The target is a Spirochaetota protein annotated as a dinitrogenase iron-molybdenum cofactor protein. Its site spans strands, helices and loops, mixing hydrophobic side chains with charged ones and exposed backbone.

Target sequence: MEQKKMKIAFPSNDRKHVEEHFGHAKEFVFCTLENGKVEATEYVTPPAHAPGVIPAFVHEQGASAIITGGMGGMAVDIFKGHGIDVILGATGTIEENLETFIKGDLESTGSVCDHSHDHG

Starting antibody Fv: VH: QVQLQESGPGLVKPSQTLSLTCSFSGFLPDEFLQLLGWIRQPSGKGLEWLAHINVFDETRYNPSLKSRLTISKDTSKNQVSLKITSVTAADTAVYFCARLFKYFSEDASWGQGTLVTVSS VL: DIQMTQSTSSLSASVGDRVTITCRASQSVNDYLNWYQQKPGKAVKLLIYWASNLQSGVPSRFSGSGSGTDYTLTISSLQQEDFATYFCQQNNRFPFTFGQGTKLEIK

In silico complex, binder last:
């Protein structure tokens, strides 16, 4: 039987809360899940924000999904091109959002930002 | 290979309880992010989600039917079951067992369905 | 609950035609939208997941597009085996809900 192992990315400025905009975070928190349990947590400084750079970085880290407050439509498309699920509208702590994600209950509720504010 | 097979009574009298069982193979009953559930289709009508159960045995029910539905999982037998109390002719449908996911939906899989007729 | 509407219940077409089937959600589903093919006596088949991702083994003549509340399934050149009923389904918010289906019939 195959076990699903996955890595979830969160933009964060304090290692505790999910940031509103993925492109402006000081760090990304990567949580590796195995059998519904957090097996590892990594804190990685992202490269400077530019079109396509952050999605490529998240992909290179091996993430399967990103959970963030907001994201522009162009950036959503780039994440999809890397095979990374995008969940929008997240608020609160990484722990709270991850717990809801693990249950299969984390819905994507935020609106895709217009492209004048987010170029990916 | 992933397989799901429904088993049901075929014919149920009004006011009785309808009991359905799904036997499955090719995946673990408690896989992370997996939702095991039931969907029905009345003749000539659309599909209606009824219930699902997650890896933590947490249940969700269609609000319009919630008081009449009970879903359960037997991990030792690789089975998921549904009961619908107080059936009427409106409950006549093809009933499908399904393996669903909120995220990474490419792993979704359905049984072939079993017809249940509610008639005197 | 998020209501999914397929405005066309039945569509007639010929082999070789380009066919589009539309699906509208009562609120945004943020690309958490799937397309299924249903034929009598066969298991329901996933064609498109996450609005535009083609499932493995599905012919490239199938494609999905759209965003927000409005989504489209396109068959670029209809084949004999494509005559079936097509359902959209949102999987963003519980309960997961389905469009009423669009039956694609041979002209």
């Amino acid at each position: 039987m195959e076990q699903k192992k996955m890595k979830i990315a969160f933009p964060s400025n304090d290692r505790k809360h999910v940031e509103e905009h993925f492109g402006h975070a000081k760090e990304f928190v990567f949580c590796t899940l195995e059998n519904g349990k957090v097996e590892a947590t990594e804190y990685v400084t992202p490269p400077a924000h530019a079109p396509g750079v952050i999605p490529a970085f998240v992909h290179e880290q091996g993430a399967s999904a990103i959970i963030t407050g907001g994201m522009g439509g162009m950036a959503v498309d780039i994440f999809k091109g890397h095979g990374i699920d995008v969940i929008l509208g997240a608020t609160g702590t990484i722990e709270e959002n991850l717990e809801t994600f693990i249950k299969g209950d984390l819905e994507s509720t935020g609106s895709v930002c217009d492209h004048s504010h987010d170029h990916g | 290979q992933v397989q799901l097979q429904e088993s049901g009574p075929g014919l149920v009298k009004p006011s009785q309880t309808l009991s359905l069982t799904c036997s499955f193979s090719g995946f673990l009953p408690d896989e992370f992010l997996q939702l095991l559930g039931w969907i029905r289709q009345p003749s000539g009508k659309g599909l209606e989600w009824l219930a699902h159960i997650n890896v933590f045995d947490e249940t969700r029910y269609n609000p319009s039917l919630k008081s009449r539905l009970t879903i359960s999982k037997d991990t030792s037998k690789n089975q998921v079951s549904l009961k619908i109390t107080s059936v009427t002719a409106a409950d006549t449908a093809v009933y499908f067992c399904a393996r669903l996911f909120k995220y990474f939906s490419e792993d979704a899989s359905w049984g072939q369905g079993t017809l249940v007729t509610v008639s005197s | 609950d998020i209501q999914m509407t397929q405005s066309t219940s039945s569509l007639s077409a010929s082999v070789g035609d380009r066919v589009t089937i539309t699906c509208r959600a009562s609120q945004s589903v943020n690309d958490y939208l799937n397309w299924y093919q249903q034929k009598p006596g066969k298991a329901v088949k996933l064609l498109i997941y996450w609005a535009s991702n083609l499932q493995s083994g599905v012919p490239s003549r199938f494609s999905g597009s759209g965003s927000g509340t409005d989504y489209t399934l396109t068959i670029s050149s209809l084949q004999q085996e494509d005559f079936a009923t097509y359902f959209c389904q949102q999987n963003n918010r519980f309960p997961f809900t389905f469009g009423q289906g669009t039956k694609l019939e041979i002209k």

Binder residues carry HC or LC for heavy or light chain, and unprefixed residues are the target's. Numbering is sequential along each chain rather than by an antibody scheme. All structures and binding effects here are computed, not measured. Each trial mutates the incumbent, the best design so far.

## Trial 1: LC Tyr32

The mutation is LC tyrosine 32 to arginine. In CDR-L1, the tyrosine hydrogen-bonds to the Val86 backbone and rests against Ser108. If this mutation is made, the binder is predicted to bind better, and the variant becomes the incumbent. Arginine keeps the backbone bond and trades the Ser108 contact for a salt bridge with Asp85. Pairing with this acidic strand residue probably explains the gain.

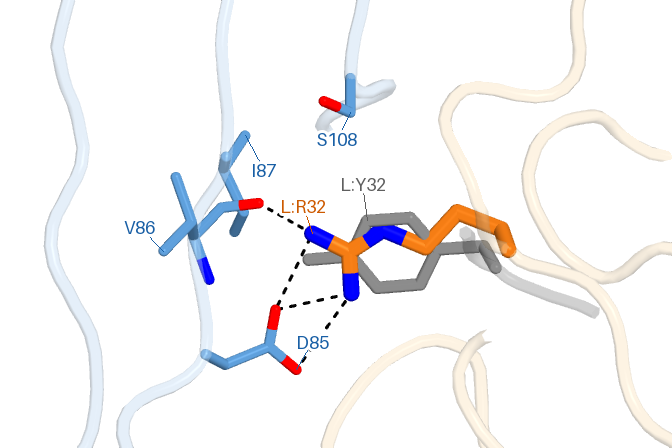
LC tyrosine 32 (gray) to arginine (orange), with target Asp85, Val86, Ile87 and Ser108 in blue. These views use one predicted model apiece and draw its polar contacts as dashes; only those that persist from model to model count as bonds in the text.

## Trial 2: HC Gly26

HC glycine 26 to serine alters a CDR-H1 residue that grazes Met1. Predicted binding, given this mutation, stays about level, and the incumbent stands. Serine finds no lasting partner, suggesting a peripheral position.

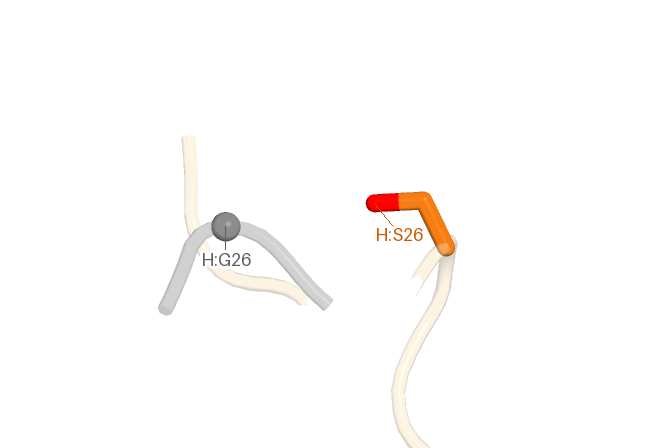
HC glycine 26 to serine, with the old binder laid onto the new pose and no target residue near enough to draw.

## Trial 3: HC Tyr103

HC tyrosine 103 to leucine replaces a CDR-H3 ring that lies against Ile87, Phe101, Gly104 and Leu106 and hydrogen-bonds to the Leu106 backbone. This variant is predicted to be a far weaker binder than the incumbent and is dropped. It has no reliable modelled placement, but leucine plausibly lacks both the breadth to cover this patch and the hydroxyl to engage its backbone.

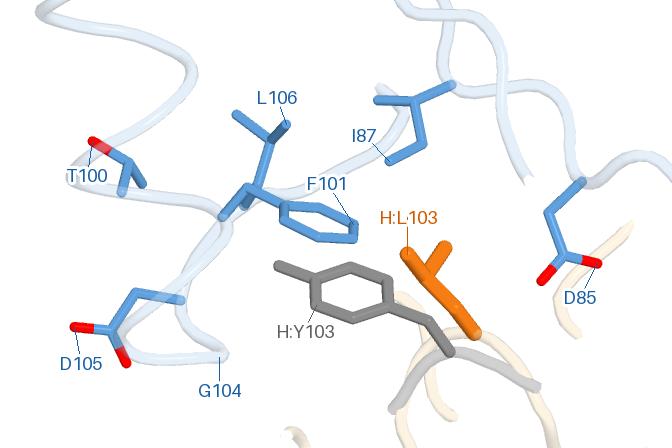
HC tyrosine 103 to leucine, with target Ile87, Phe101, Gly104 and Leu106.

## Trial 4: CDR-H3 and CDR-L2

HC lysine 102 to histidine and LC tryptophan 50 to histidine accompany HC tyrosine 103 to leucine. The lysine touches Glu107, while the tryptophan covers Lys80, Ile84, Asp85 and Val86. Should the binder carry these mutations, its computed affinity falls sharply, and the incumbent stays. The contacts are uncertain. Since the leucine is damaging alone, the histidines cannot be judged.

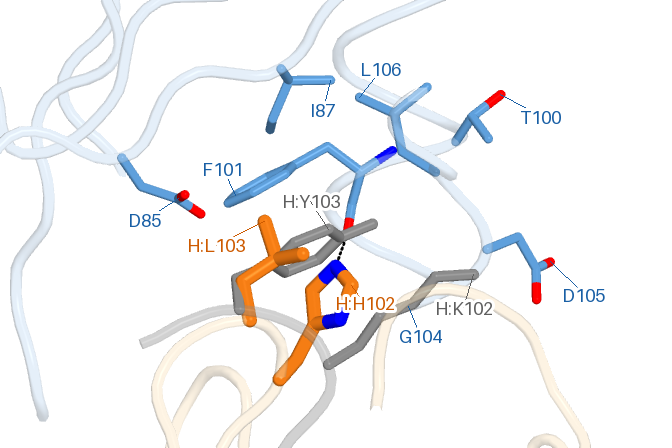
HC tyrosine 103 to leucine and lysine 102 to histidine, with target Ile87, Phe101, Asp105 and Leu106.

## Trial 5: HC Phe56, HC Lys102 and LC Phe94

The mutations are HC phenylalanine 56 to aspartate, HC lysine 102 to arginine and LC phenylalanine 94 to alanine. The old residues respectively touch Ile102, touch Glu107, and skim Gly104 and Asp105. If these mutations are introduced, binding is expected to weaken, so none is kept. HC Asp56 forms a salt bridge with Lys103 and HC Arg102 with Glu107, while LC Ala94 hardly reaches the target. The new ion pairs may not repay the loss of aromatic surface.

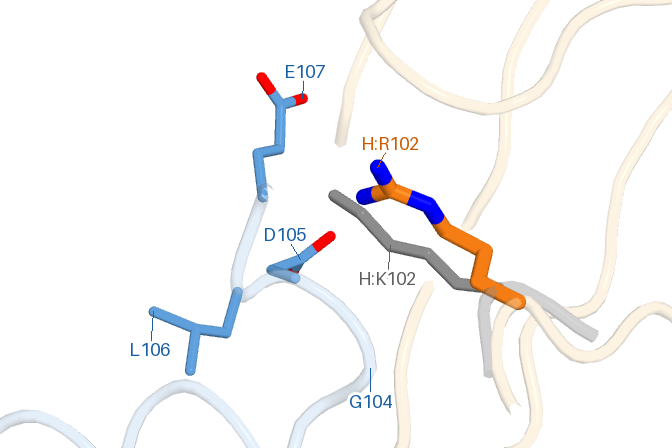
HC lysine 102 to arginine, with target Gly104, Asp105, Leu106 and Glu107.

## Trial 6: CDR-H2, CDR-H3 and CDR-L2

This trial combines HC phenylalanine 56 to isoleucine, HC arginine 60 to tyrosine, HC phenylalanine 104 to tryptophan and LC serine 52 to arginine. Beforehand, HC Phe56 touches Ile102, HC Arg60 pairs with Asp105, and LC Ser52 brushes Lys80. HC Phe104 sits among Met6, Ser64, Ala65, Asp85 and Phe101, its backbone hydrogen-bonded to Asp85. Assessed for binding, the variant is predicted to hold the target far less strongly than the incumbent and is discarded.

The Ile102 contact and Asp105 salt bridge disappear, and the tryptophan loses Ala65 and Asp85, perhaps through excess bulk. LC Arg52 pairs with Asp77 but approaches the like-charged Lys80. Any of these could contribute.

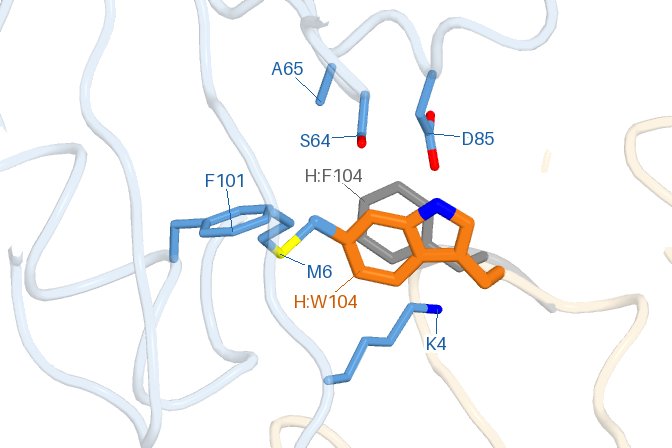
HC phenylalanine 104 to tryptophan, with target Met6, Ser64, Ala65, Asp85 and Phe101.

## Trial 7: HC Tyr103

HC tyrosine 103 to arginine replaces the ring on the Ile87, Phe101 and Leu106 patch. If this mutation is made, the binder is predicted to bind far worse, so tyrosine stays. No dependable bound structure emerges. Arginine can donate hydrogen bonds, but burying its charge among hydrophobic side chains is probably costly.

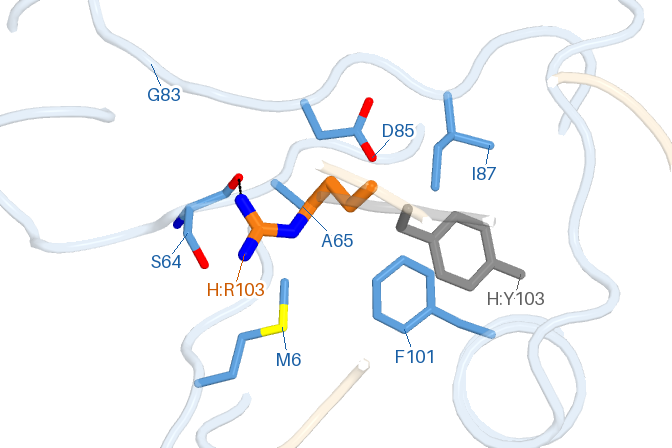
HC tyrosine 103 to arginine, with target Met6, Asp85, Ile87 and Phe101.

## Trial 8: HC Leu28

HC leucine 28 to serine shortens a CDR-H1 side chain lying on Met1 and Gln3. Modelled binding, given this mutation, stays roughly level, and the incumbent remains. Serine makes no persistent contact, so packing on the target's N-terminus appears to be worth little.

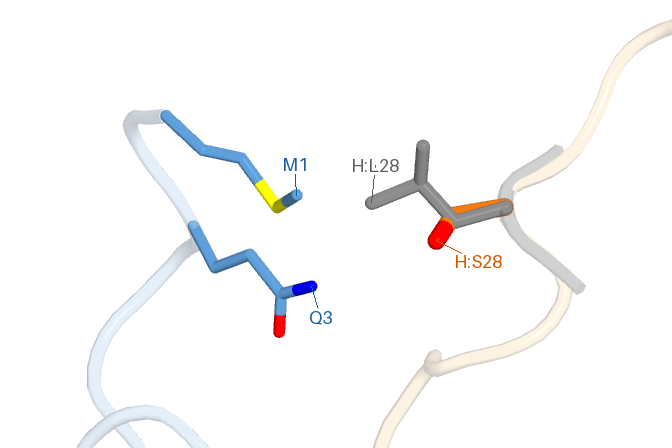
HC leucine 28 to serine, with target Met1 and Gln3.

## Trial 9: CDR-H3, CDR-L1 and CDR-L2

The mutations are HC lysine 102 to histidine, HC phenylalanine 104 to serine, LC arginine 32 to valine and LC tryptophan 50 to arginine. The lysine touches Glu107, and the others converge on Asp85. This variant is predicted to be a much weaker binder than the incumbent and is set aside. It cannot be placed with confidence. Removing aromatic cover and a charge partner from the same strand is a likely cause, though no mutation is isolated.

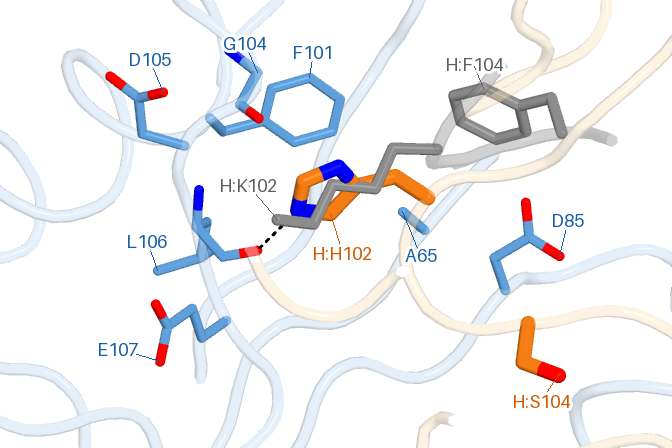
HC lysine 102 to histidine and phenylalanine 104 to serine, with target Ala65, Asp85, Phe101 and Glu107.

## Trial 10: CDR-H1 and CDR-H3

HC glycine 26 to arginine joins HC leucine 33 to aspartate and HC phenylalanine 104 to valine. The glycine grazes Met1; the other two share Met6 and Phe101, with the leucine also reaching Ile102. Should the binder carry these mutations, its predicted affinity falls, and the incumbent holds. HC Arg26 finds no steady partner, HC Asp33 pairs with Lys4, and HC Val104 only skims Lys4 and Met6. The salt bridge seems a poor exchange for hydrophobic packing.

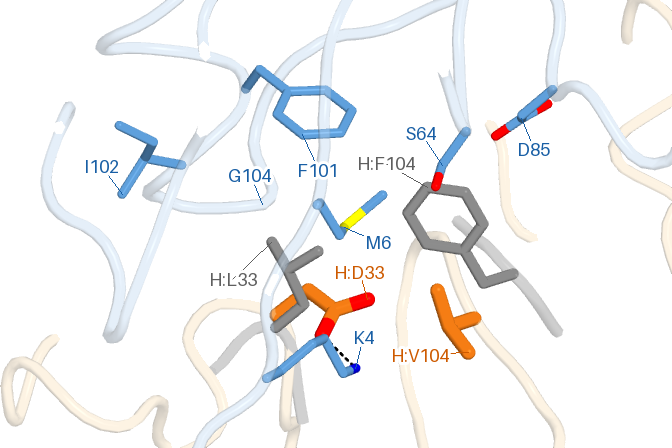
HC phenylalanine 104 to valine and leucine 33 to aspartate, with target Lys4, Met6, Phe101 and Ile102.

## Trial 11: HC Val55, LC Asn30 and LC Asn53

The mutations are HC valine 55 to tyrosine, LC asparagine 30 to valine and LC asparagine 53 to serine. HC Val55 has no stable contact, and LC Asn53 brushes Lys80. LC Asn30 lies on Ser108 and Thr109 and hydrogen-bonds to the Thr109 and Gly110 backbone. If these mutations are introduced, binding is predicted to improve, and all three enter the incumbent.

HC Tyr55 reaches from CDR-H2 to Asn35 and bonds to its backbone. LC Val30 keeps the packing without the hydrogen bonds, and LC Ser53 has no steady contact. Tyrosine's reach may help, as may valine's lower cost of shedding water, but their shares cannot be separated.

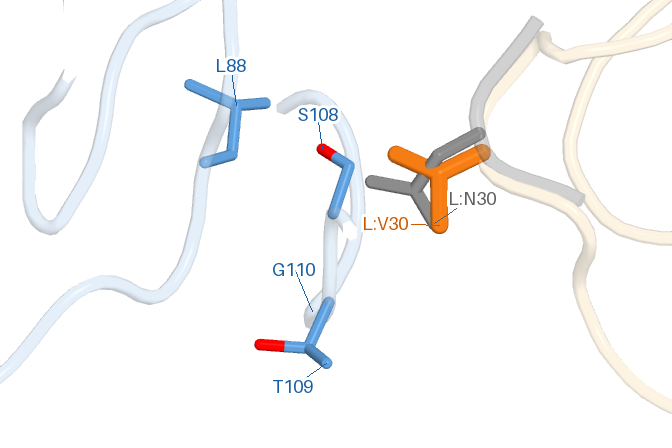
LC asparagine 30 to valine, with target Leu88, Ser108, Thr109 and Gly110.

## Trial 12: HC Glu31, HC Arg60 and HC Lys102

HC glutamate 31 to arginine comes with HC arginine 60 to isoleucine and HC lysine 102 to aspartate. The old residues respectively graze Met1 and Gln3, pair with Asp105, and touch Glu107. Assessed for binding, the variant is predicted to attach far less strongly than the incumbent and is dropped. Its placement is unresolved, but removing positive charges and adding a carboxylate beside Asp105 and Glu107 plausibly turns attraction into repulsion.

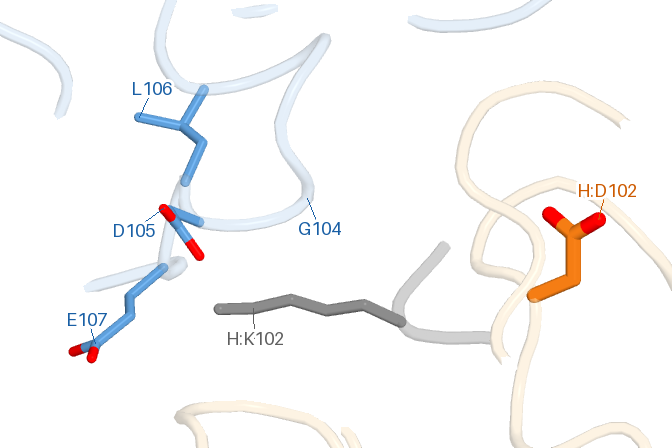
HC lysine 102 to aspartate, with the variant laid onto the earlier design's pose beside target Gly104 through Glu107.

## Trial 13: Across the HC loops

The mutations, all in HC, are leucine 33 to isoleucine, phenylalanine 56 to aspartate, lysine 102 to arginine and alanine 108 to threonine. The leucine contacts Met6, Phe101 and Ile102, the phenylalanine Ile102, the lysine Glu107, and the alanine nothing consistently. If these mutations are made, the binder is expected to bind better, and the variant becomes the incumbent.

HC Ile33 keeps its packing and adds a backbone-to-backbone hydrogen bond with Ile102. HC Arg102 lies along Asp105, Leu106 and Glu107 and bonds to the Gly104 backbone. HC Asp56 and HC Thr108 lack steady contacts. Nearby, HC Tyr55 moves from Asn35 to Ile102 and Lys103, and HC Tyr103 gains a bond to the Phe101 backbone.

A closer fit around this helix end may explain the gain. The aspartate and arginine also appear in trial 5, where predicted binding weakens, so neither can be credited alone.

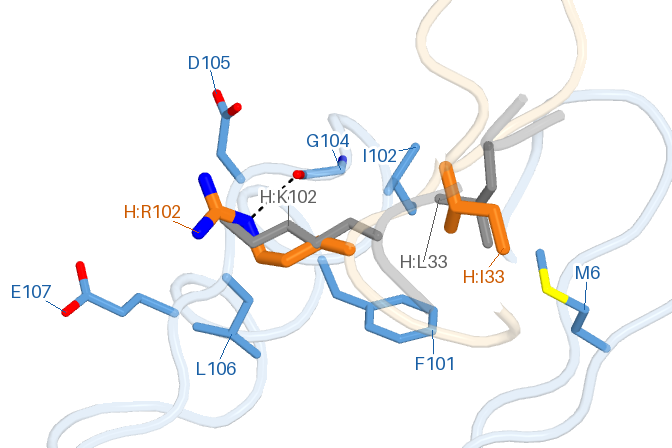
HC leucine 33 to isoleucine and lysine 102 to arginine, with target Met6, Phe101, Ile102 and Gly104 through Glu107.

## Trial 14: LC Arg32

LC arginine 32 to tyrosine restores the starting residue where arginine engages Asp85 and the Val86 backbone. Computed binding, given this mutation, drops steeply, so arginine stays. Tyrosine keeps the backbone bond and regains Ser108 but loses the salt bridge. As in trial 1, pairing with Asp85 appears to matter, and a restored bridge from LC Asp31 to Lys80 does not compensate.

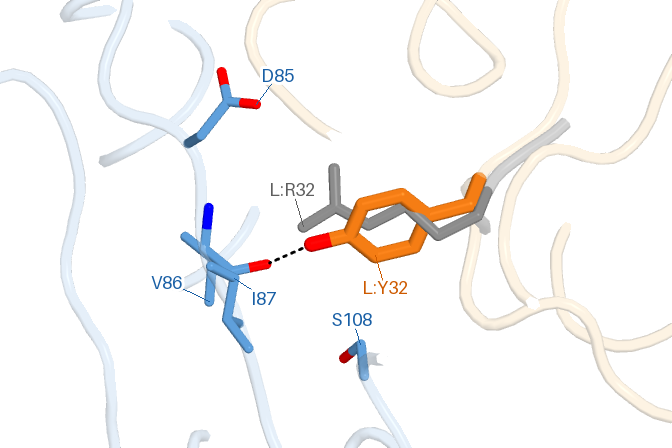
LC arginine 32 to tyrosine, with target Asp85, Val86, Ile87 and Ser108.

## Trial 15: HC Leu28, HC Tyr103 and LC Trp50

The mutations are HC leucine 28 to arginine, HC tyrosine 103 to lysine and LC tryptophan 50 to tyrosine. The old residues respectively cover the N-terminus, the patch around Phe101 and Leu106, and Lys80 with Ile84 through Val86. Should the binder carry these mutations, its predicted affinity falls greatly, and the incumbent stands.

HC Arg28 keeps the N-terminal contacts. HC Lys103 touches Asp85 and Phe101 but loses Ile87, Gly104, Leu106 and the backbone bonds. LC Tyr50 hydrogen-bonds to Asp85 and Val86 but gives up Ile84. Trials 3 and 7 make the loss of HC Tyr103 the likeliest cause.

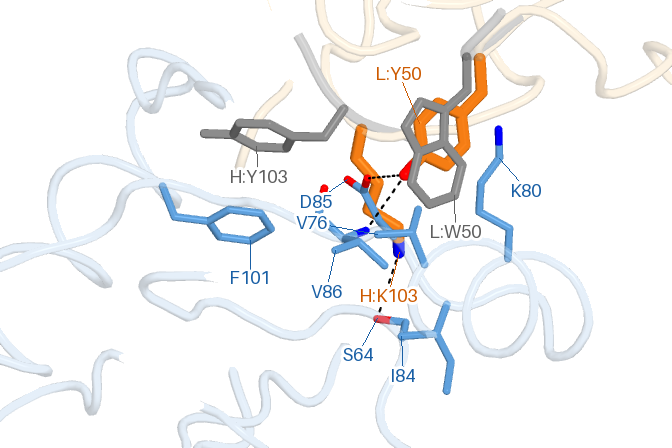
HC tyrosine 103 to lysine and LC tryptophan 50 to tyrosine, with target Lys80, Ile84, Asp85, Val86 and Phe101.

## Trial 16: HC Asp107

HC aspartate 107 to asparagine neutralizes a CDR-H3 residue that lightly touches Lys4. Assessed for binding, the variant is predicted to hold the target about as strongly as the incumbent, which is retained. Asparagine has no lasting contact, and the charge seems dispensable here.

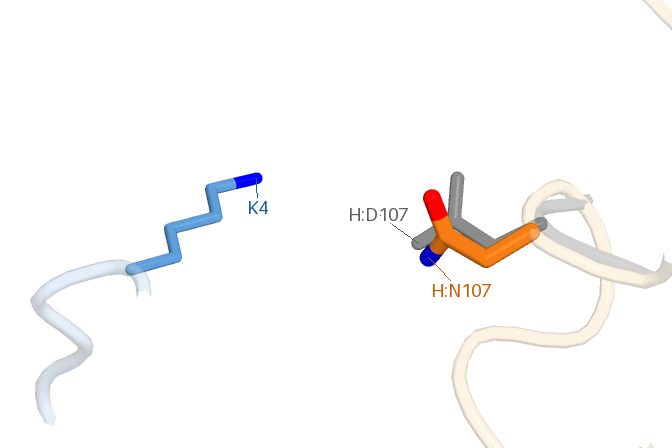
HC aspartate 107 to asparagine, with target Lys4.

## The resulting design

The best design carries the mutations of trials 1, 11 and 13. It is predicted to bind far better than the start, through a confidently modelled interface.

Final sequence: VH: QVQLQESGPGLVKPSQTLSLTCSFSGFLPDEFIQLLGWIRQPSGKGLEWLAHINYDDETRYNPSLKSRLTISKDTSKNQVSLKITSVTAADTAVYFCARLFRYFSEDTSWGQGTLVTVSS VL: DIQMTQSTSSLSASVGDRVTITCRASQSVVDRLNWYQQKPGKAVKLLIYWASSLQSGVPSRFSGSGSGTDYTLTISSLQQEDFATYFCQQNNRFPFTFGQGTKLEIK

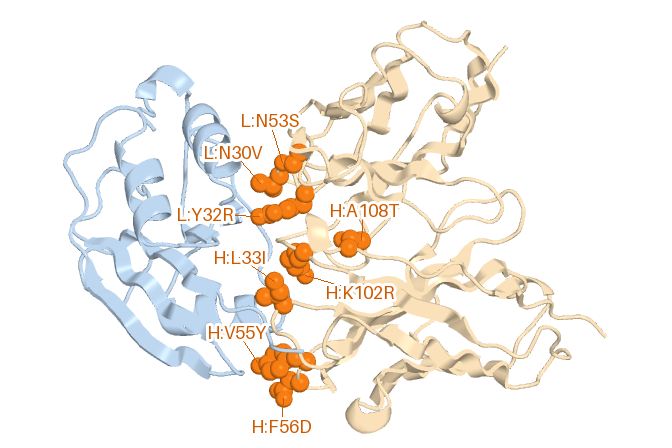
The whole final complex, with the target pale blue, the binder pale orange and side chains that differ from the start as orange spheres.

The predictions favor a hydrophobic centre flanked by well-placed positive charge. Single mutations give the clearest support to HC Tyr103, which combines aromatic packing with hydrogen bonds to target backbone, and LC Arg32, which pairs with Asp85. Combined mutations suggest keeping HC Phe104 and a branched aliphatic residue at HC 33 against Met6 and Phe101, LC Trp50 over Lys80 and Ile84 through Val86, and basic residues at HC 60 and HC 102 beside Asp105 and Glu107. HC Tyr55 and LC Val30 belong to a favored combination, while HC 26, HC 28 and HC 107 tolerate the small polar replacements tried.

The predictions disfavor aliphatic or basic replacements for HC Tyr103 and leaving Asp85 without its arginine. Less certainly, they argue against resizing HC Phe104, placing negative charge at HC 102, and trading hydrophobic packing for salt bridges at the rim.